# Reading a minibinder interface one side chain at a time

A phenylalanine sits in a loop of the target, a pyridoxamine 5'-phosphate oxidase family protein from Chloroflexota, and the first helix of a 63-residue minibinder lies against it. The binder's second helix reaches across neighbouring strands to another loop. Every structure and binding effect described here comes from computational prediction, and none has been measured.

Target sequence: MSLGKQTIDTLKRLASDGPAAVAALAGSGDPSGSITVAAETAEARIGIADLDRFSIAFRTLDVRRAAASPGDPRNWLSAHAATLIRSLAFLEEPLAVWELDGSERLAQLRSSPPQRDGDEVIYWEVALRLADQPVATLARYRWAPGMPERERVDYPATFALTGRMVAALEDGLADEP

Starting binder sequence: SIGLTEEELEKIYYSLIEKYSERSEEIDAMPGGEDVEEAEKEFARGFVALYNLYKALLREIRA

Co-folded model of the target and the binder:
Amino acid sequence: MSLGKQTIDTLKRLASDGPAAVAALAGSGDPSGSITVAAETAEARIGIADLDRFSIAFRTLDVRRAAASPGDPRNWLSAHAATLIRSLAFLEEPLAVWELDGSERLAQLRSSPPQRDGDEVIYWEVALRLADQPVATLARYRWAPGMPERERVDYPATFALTGRMVAALEDGLADEP
Amino acid sequence: SIGLTEEELEKIYYSLIEKYSERSEEIDAMPGGEDVEEAEKEFARGFVALYNLYKALLREIRA
């Protein structure tokens, strides 16, 4: 079973288990929690801000794969960033490489152009990291002039859309040179 | 003040979200392509708006 399908099934099961199961995910100082969904070669960690019978508001979607032999980090990051841009083409805004740093083993992809609301911009970011395991993290952010830091925005999605996002992140981490 | 209980609001919201979820699953089952991508974008925007409205109304009831 694919990681995306397992994500859908896990969220549906968690939602049907009711408030006690959801409450068990909440941290001591944080009413939201996270779940981990594992498949054969990949794992998703989903930060949950809210969950109901049909939908989730997620904080982050974090997908990682078992370690591989990636070769040169800069080339790996460049190739997999291109794959992520294609696999996530269904997001509200197309993604583009914002920053790619082989020595830091990090690429950042962001909505280009971002959504605009007056002076405020709202955008997706994928952080692609090549640590011991390749990791891709998807989150939605907002920023406006005068804010000292951007703000992560909880994103409401159906379970199907969430599964599709997880599957797309996994595709971007597939083994290839 | 708005004459709606939290339970009544939840009922309305979930009836709408159930239909939204059904459509989302239909879109997910479609073969990939630009038509699917555009349908998903429009669907996501509508869903985000509905969720935000629900949360705003819920805050007003609880205030």

Each mutant carries one mutation in the binder and is compared with the reference, meaning the best design so far. The starting binder is the first reference.

1. K41A underperforms the reference in silico. Lys41, on the binder's second helix, rests against the target's loop residues Phe90 and Leu91. Alanine probably cannot reach that surface, although the mutant cannot be placed on the target reliably enough to check.

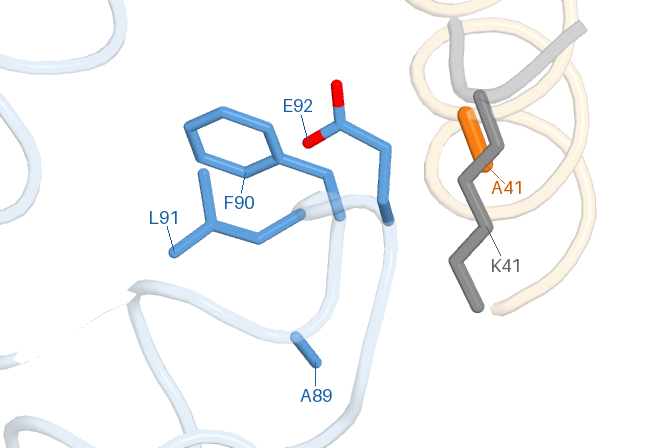
K41A beside target Phe90 and Leu91, with the old side chain in gray, the new one in orange and target residues in blue. These views use one predicted model apiece and draw its polar contacts as dashes; the description keeps to bonds found in a majority of the models.

2. K55N underperforms by a wide margin in silico. Lys55, further along the second helix, forms a salt bridge with Asp50 on a target strand. Asparagine is shorter and uncharged, so losing that pairing is the likely cost, but the mutant's binding geometry is uncertain.

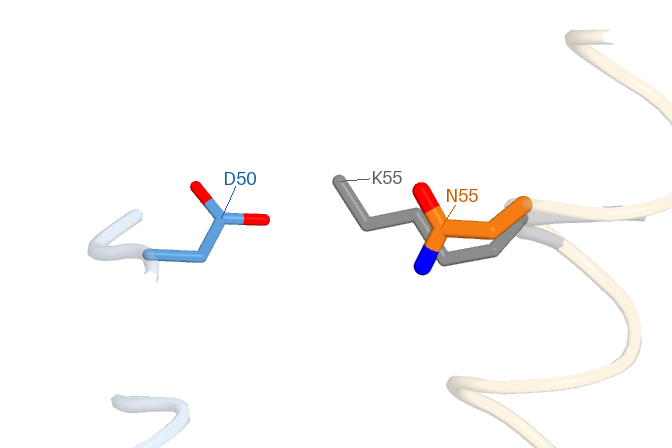
K55N near target Asp50, with the mutant laid onto the reference pose.

3. With K41Y, the binder underperforms in silico. An aromatic ring might seem a natural partner for target Phe90 and Leu91, yet no dependable arrangement emerges. Since alanine also falls short, lysine's flexibility or charge may count for more than bulk.

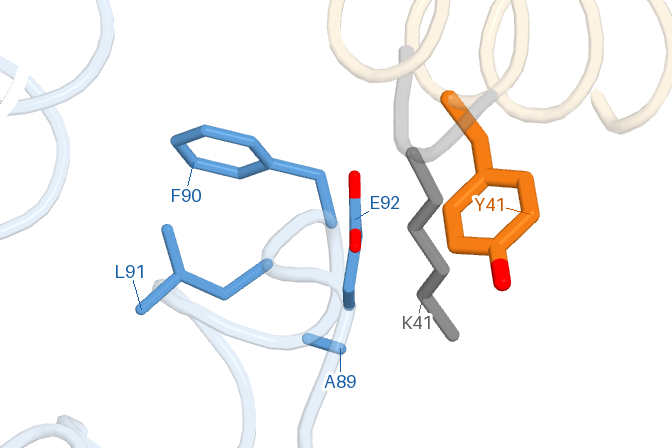
K41Y beside the target loop from Ala89 to Glu92.

4. A44D underperforms in silico. Ala44, on the binder's second helix, only grazes target Glu92, Tyr155 and Leu161. Aspartate would bring a negative charge close to another acid in partly hydrophobic surroundings. That is a plausible penalty, though the modelled complex is too uncertain to confirm it.

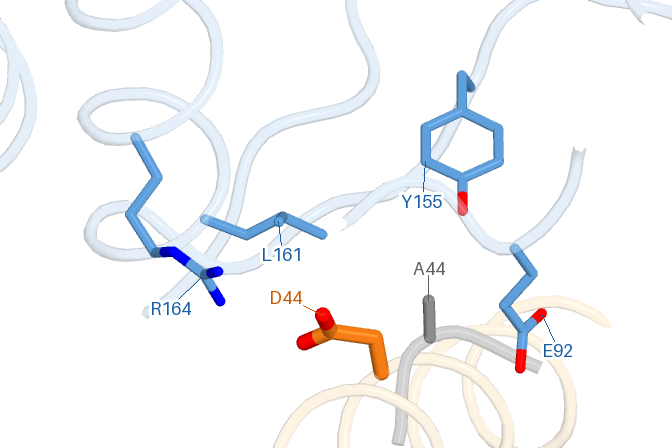
A44D among target Glu92, Tyr155, Leu161 and Arg164.

5. E40M outperforms the reference in silico and is carried forward. Glu40, on the second helix, touches target Phe90 and Leu161 and forms a salt bridge with Arg164. Methionine lies against Phe90 and Arg164, while binder Asp28 takes over the salt bridge. The exchange seems to give a largely hydrophobic patch a better match without leaving the arginine unpaired.

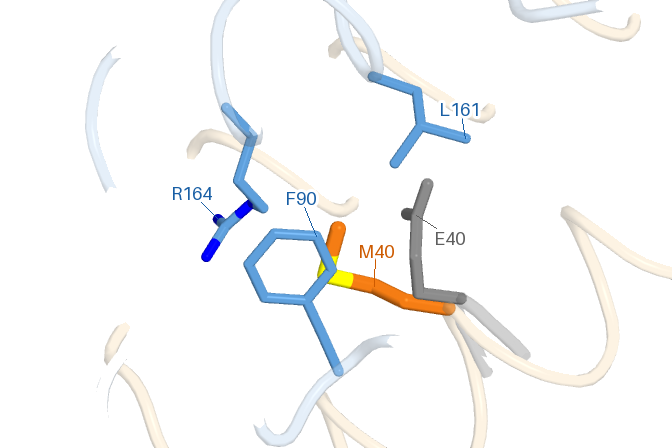
E40M with target Phe90, Leu161 and Arg164.

6. E37D comes out about level in silico, so the reference keeps Glu37. Either acid at this second-helix position contacts target Ala89 and Phe90, suggesting that a shorter chain is tolerated. Binder Met40 also gains contact with target Leu161, to no clear benefit.

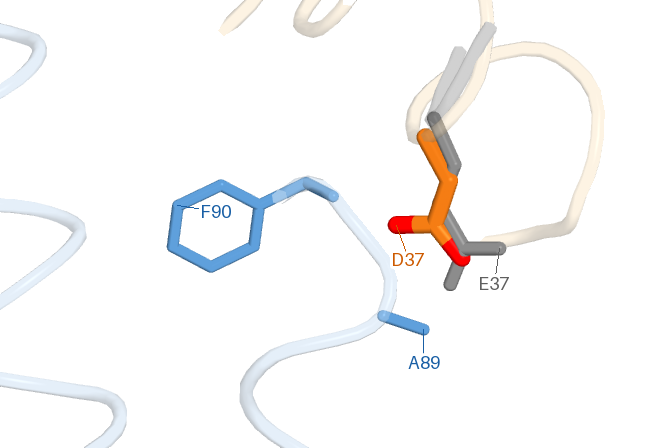
E37D next to target Ala89 and Phe90.

7. Y51M underperforms heavily in silico. Tyr51, on the binder's second helix, hydrogen-bonds to target Asp50 and sits against Pro156. Methionine has neither the hydroxyl nor the flat ring, a shape that often pairs well with proline. With no trustworthy pose, this mutant alone cannot separate those losses.

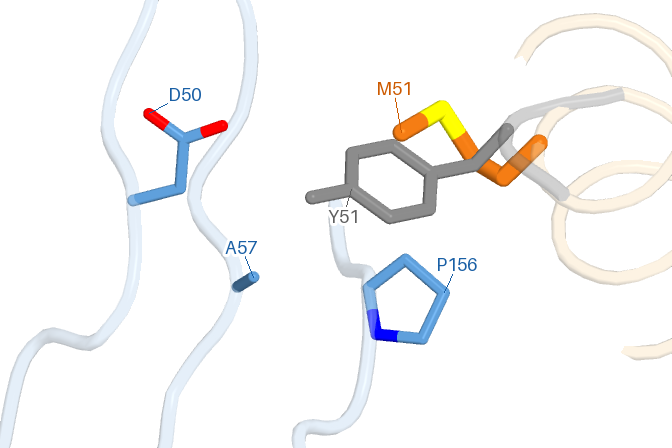
Y51M with target Asp50, Ala57 and Pro156.

8. In silico, K41L greatly underperforms the reference. Leucine retains the lysine's contacts with target Leu91 and Glu92 but loses Phe90. Binder Met40 also leaves Phe90, and binder Glu37 leaves target Ala89. New contacts, including a salt bridge from binder Arg45 to target Glu92, apparently cannot offset the disturbance along this loop.

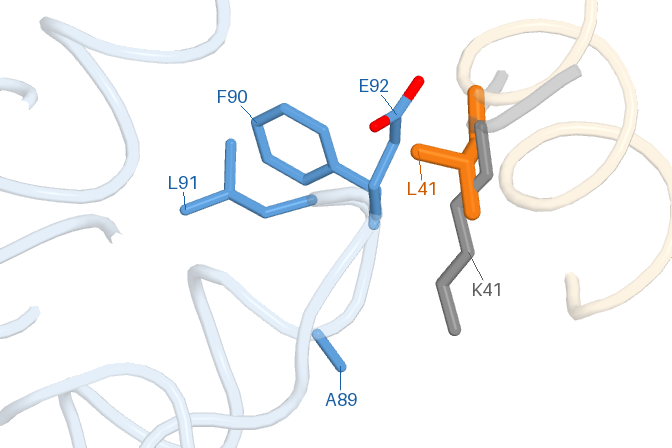
K41L beside target Ala89, Phe90, Leu91 and Glu92.

9. The E37F mutant underperforms sharply in silico. Binder Glu37 lies against target Ala89 and Phe90, hydrophobic neighbours that might be expected to welcome a ring. The mutant's placement is unresolved, but the tolerance for aspartate suggests that this position prefers a smaller or acidic side chain.

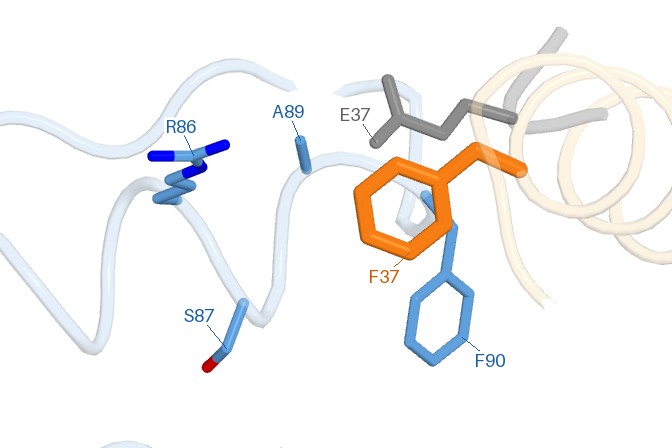
E37F near target Arg86, Ser87, Ala89 and Phe90.

10. S24Q underperforms in silico. Ser24, on the binder's first helix, touches target Thr158 and hydrogen-bonds to it. Glutamine loses both interactions and meets target Ala160 instead. It can form hydrogen bonds too, but its longer chain probably overshoots so close a partner.

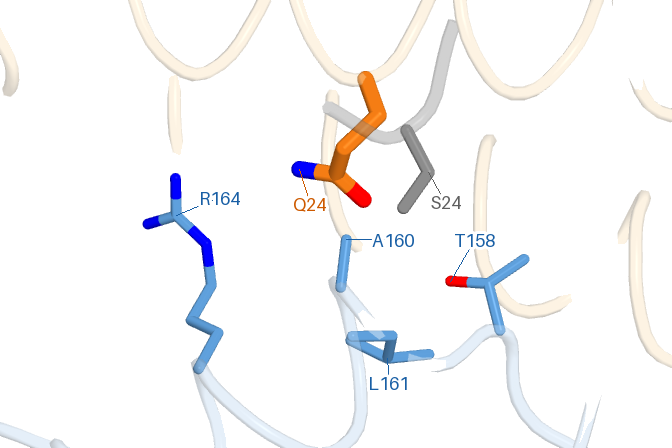
S24Q with target Thr158, Ala160, Leu161 and Arg164.

11. Y51W roughly matches the reference in silico and is not kept. Tryptophan gives up the hydrogen bond to target Asp50, stays on Pro156 and adds contact with Ala57. Set beside the methionine result, this suggests that an aromatic face matters here, while the hydroxyl can be traded for broader packing.

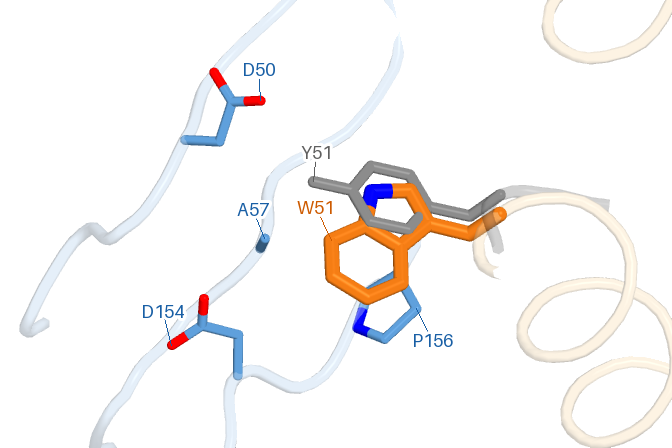
Y51W among target Asp50, Ala57, Asp154 and Pro156.

12. I17A outperforms by a wide margin in silico and joins E40M in the reference. Alanine, on the first helix, still touches target Phe54, as isoleucine does. The new contacts appear one helical turn away, where binder Tyr13 now settles against target Asp52 and hydrogen-bonds to both Asp52 and Ser55. Trimming one side chain appears to make room for its neighbour to engage.

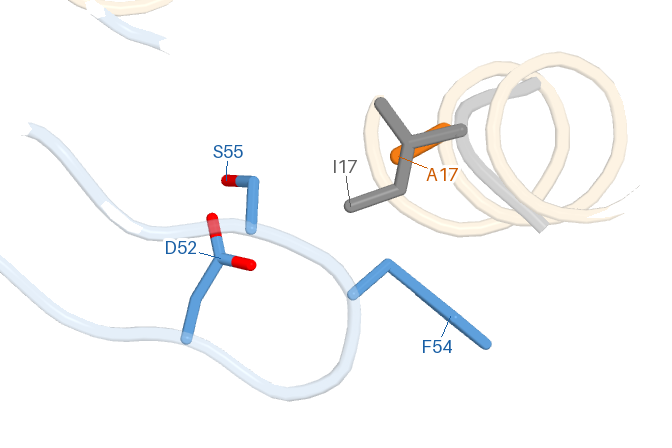
I17A beside target Asp52, Phe54 and Ser55.

13. Y13K strongly underperforms the new reference in silico. Lysine exchanges the tyrosine's hydrogen bonds to target Asp52 and Ser55 for salt bridges with Asp50 and Asp52. Elsewhere some packing is gained, but binder Glu25 loses its salt bridge to target Lys12, and binder Phe43 and Phe47 lose contact with target Leu161 and Thr158, respectively. Local charge pairing may come at the expense of the wider fit.

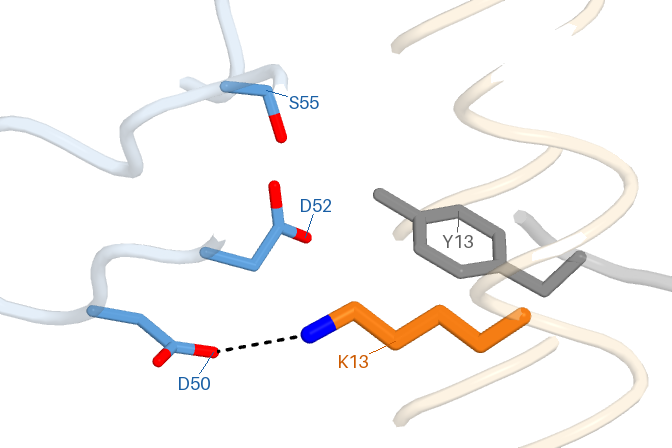
Y13K with target Asp50, Asp52 and Ser55.

14. With Y13V, the design underperforms severely in silico. Valine is short and has no hydroxyl, so it cannot reproduce the tyrosine's hydrogen bonds to target Asp52 and Ser55. That explanation rests on chemistry, because the prediction leaves the mutant's position in doubt.

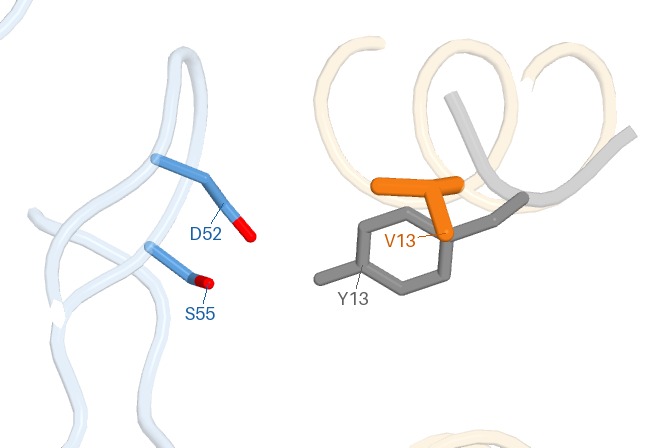
Y13V near target Asp52 and Ser55, with the mutant laid onto the reference pose.

15. E37F, now on the reference containing Ala17, again underperforms greatly in silico. Phenylalanine keeps the glutamate's contacts with target Ala89 and Phe90, but the binder shifts. Its Tyr13 loses packing against target Asp52 and the hydrogen bond to Ser55, and its Arg45 loses a hydrogen bond to the backbone of target Glu92. Accommodating the ring seems to disturb even distant interactions.

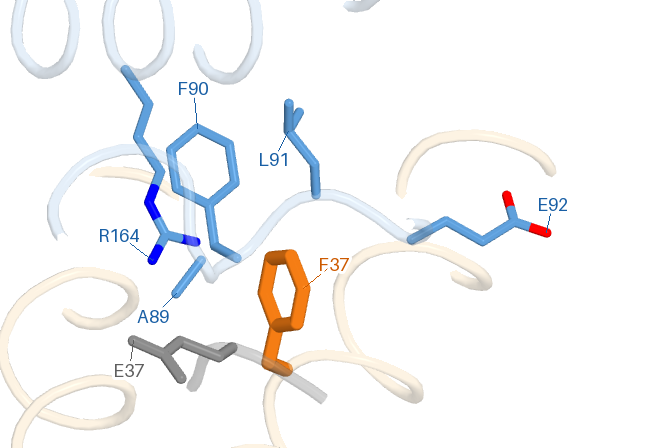
E37F with the target's Ala89 to Glu92 loop and Arg164.

16. S21G underperforms the reference in silico. Ser21, on the binder's first helix, touches target Phe54, whereas glycine only brushes Thr158. The missing side chain may explain the drop, and glycine's tendency to destabilise helices could add to it.

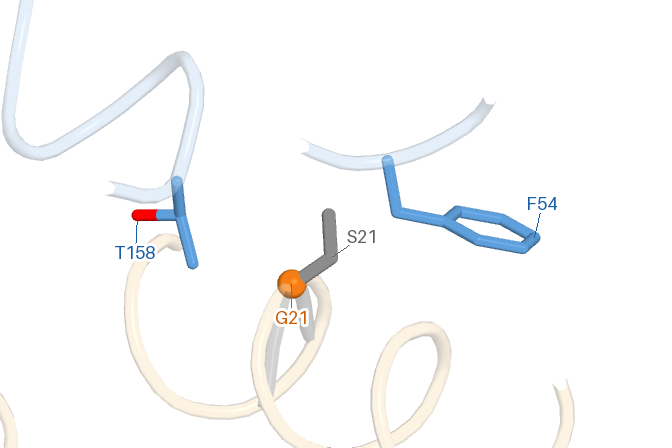
S21G near target Phe54 and Thr158.

17. K41L, repeated with Ala17 in place, underperforms by a large margin in silico. Lysine contacts target Phe90 and Leu91, while leucine contacts Leu91 and Glu92. Once more, binder Glu37 parts from target Ala89 and binder Met40 from target Phe90. The recurring pattern suggests that Lys41 helps seat this stretch of helix on the loop.

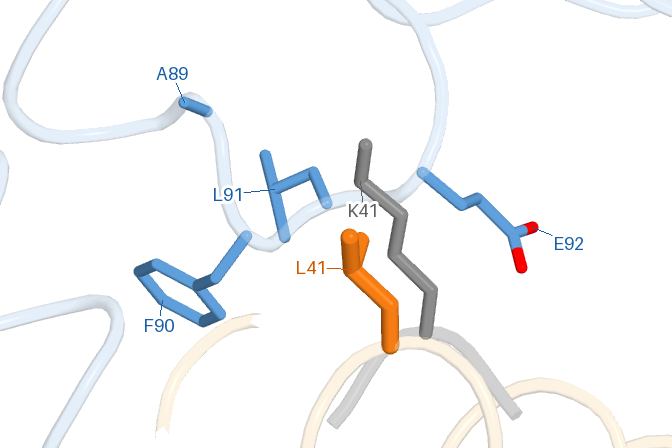
K41L against target residues Ala89 through Glu92.

18. R45K makes little difference in silico, and Arg45 stays. This second-helix arginine hydrogen-bonds to the backbone of target Glu92, whereas lysine simply leans on that residue. The hydrogen bond appears dispensable, at least when another long, positive side chain fills the space.

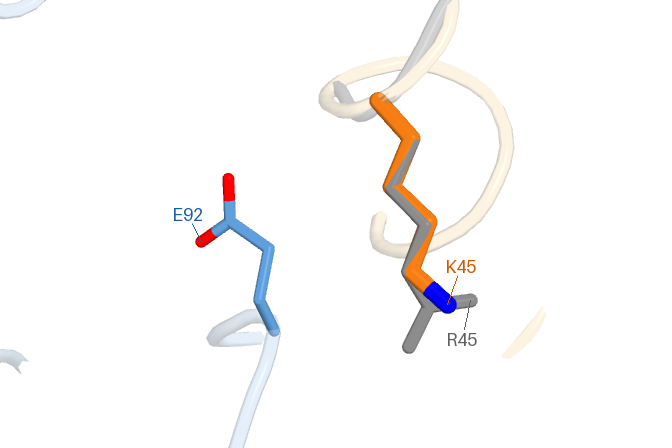
R45K beside target Glu92.

19. A17L underperforms heavily in silico. Leucine keeps the alanine's contact with target Phe54 and reaches Ser55 as well, but binder Tyr13 loses its hydrogen bonds to target Asp52 and Ser55, along with its packing on Asp52. Like isoleucine, leucine probably takes up room that the tyrosine needs to reach its partners.

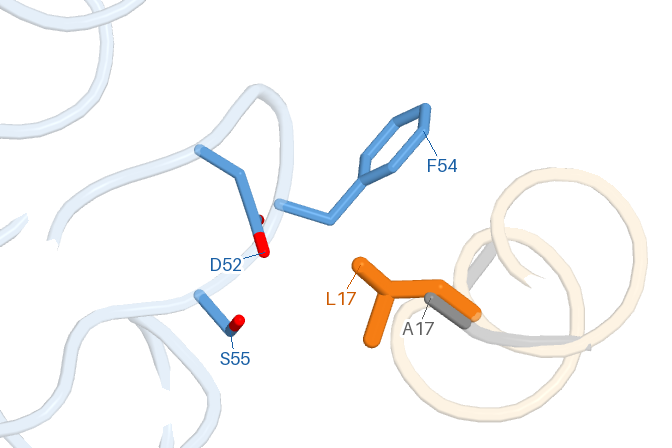
A17L with target Asp52, Phe54 and Ser55.

The best design of the series is I17A/E40M, which far outperforms the starting binder in silico.

Final binder sequence: SIGLTEEELEKIYYSLAEKYSERSEEIDAMPGGEDVEEAMKEFARGFVALYNLYKALLREIRA

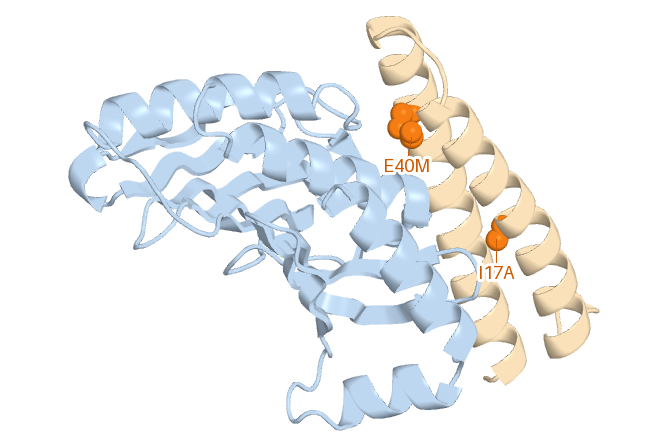
The whole final complex, with the target in pale blue, the binder in pale orange and the I17A/E40M side chains as orange spheres.

On the binder's first helix, the predictions favor a tyrosine at position 13, hydrogen-bonded to target Asp52 and Ser55, together with a small alanine at 17 against target Phe54. These positions are best considered as a pair. Serine is preferred to glycine at 21, beside target Phe54, and to glutamine at 24, where it bonds to target Thr158. Binder Glu25 and Asp28 add modelled salt bridges to target Lys12 and Arg164, though neither position is varied here.

On the second helix, the predictions favor an acid at 37, methionine at 40 and lysine at 41, all gathered around target Phe90. Arginine or lysine serves at 45. Position 51 does best with tyrosine or tryptophan against target Pro156, and position 55 with a lysine facing target Asp50. Binder Phe43, Phe47 and Val48 supply hydrophobic packing in between, with their individual contributions untested.

The changes to avoid, for predicted binding, are bulky side chains at 17 and 37, an acid at 44, removal of the ring at 13 or 51, and neutral replacements for the lysines at 41 and 55. Above all, the models favor side chains that suit their own patch of the target while leaving the binder's other contacts in place.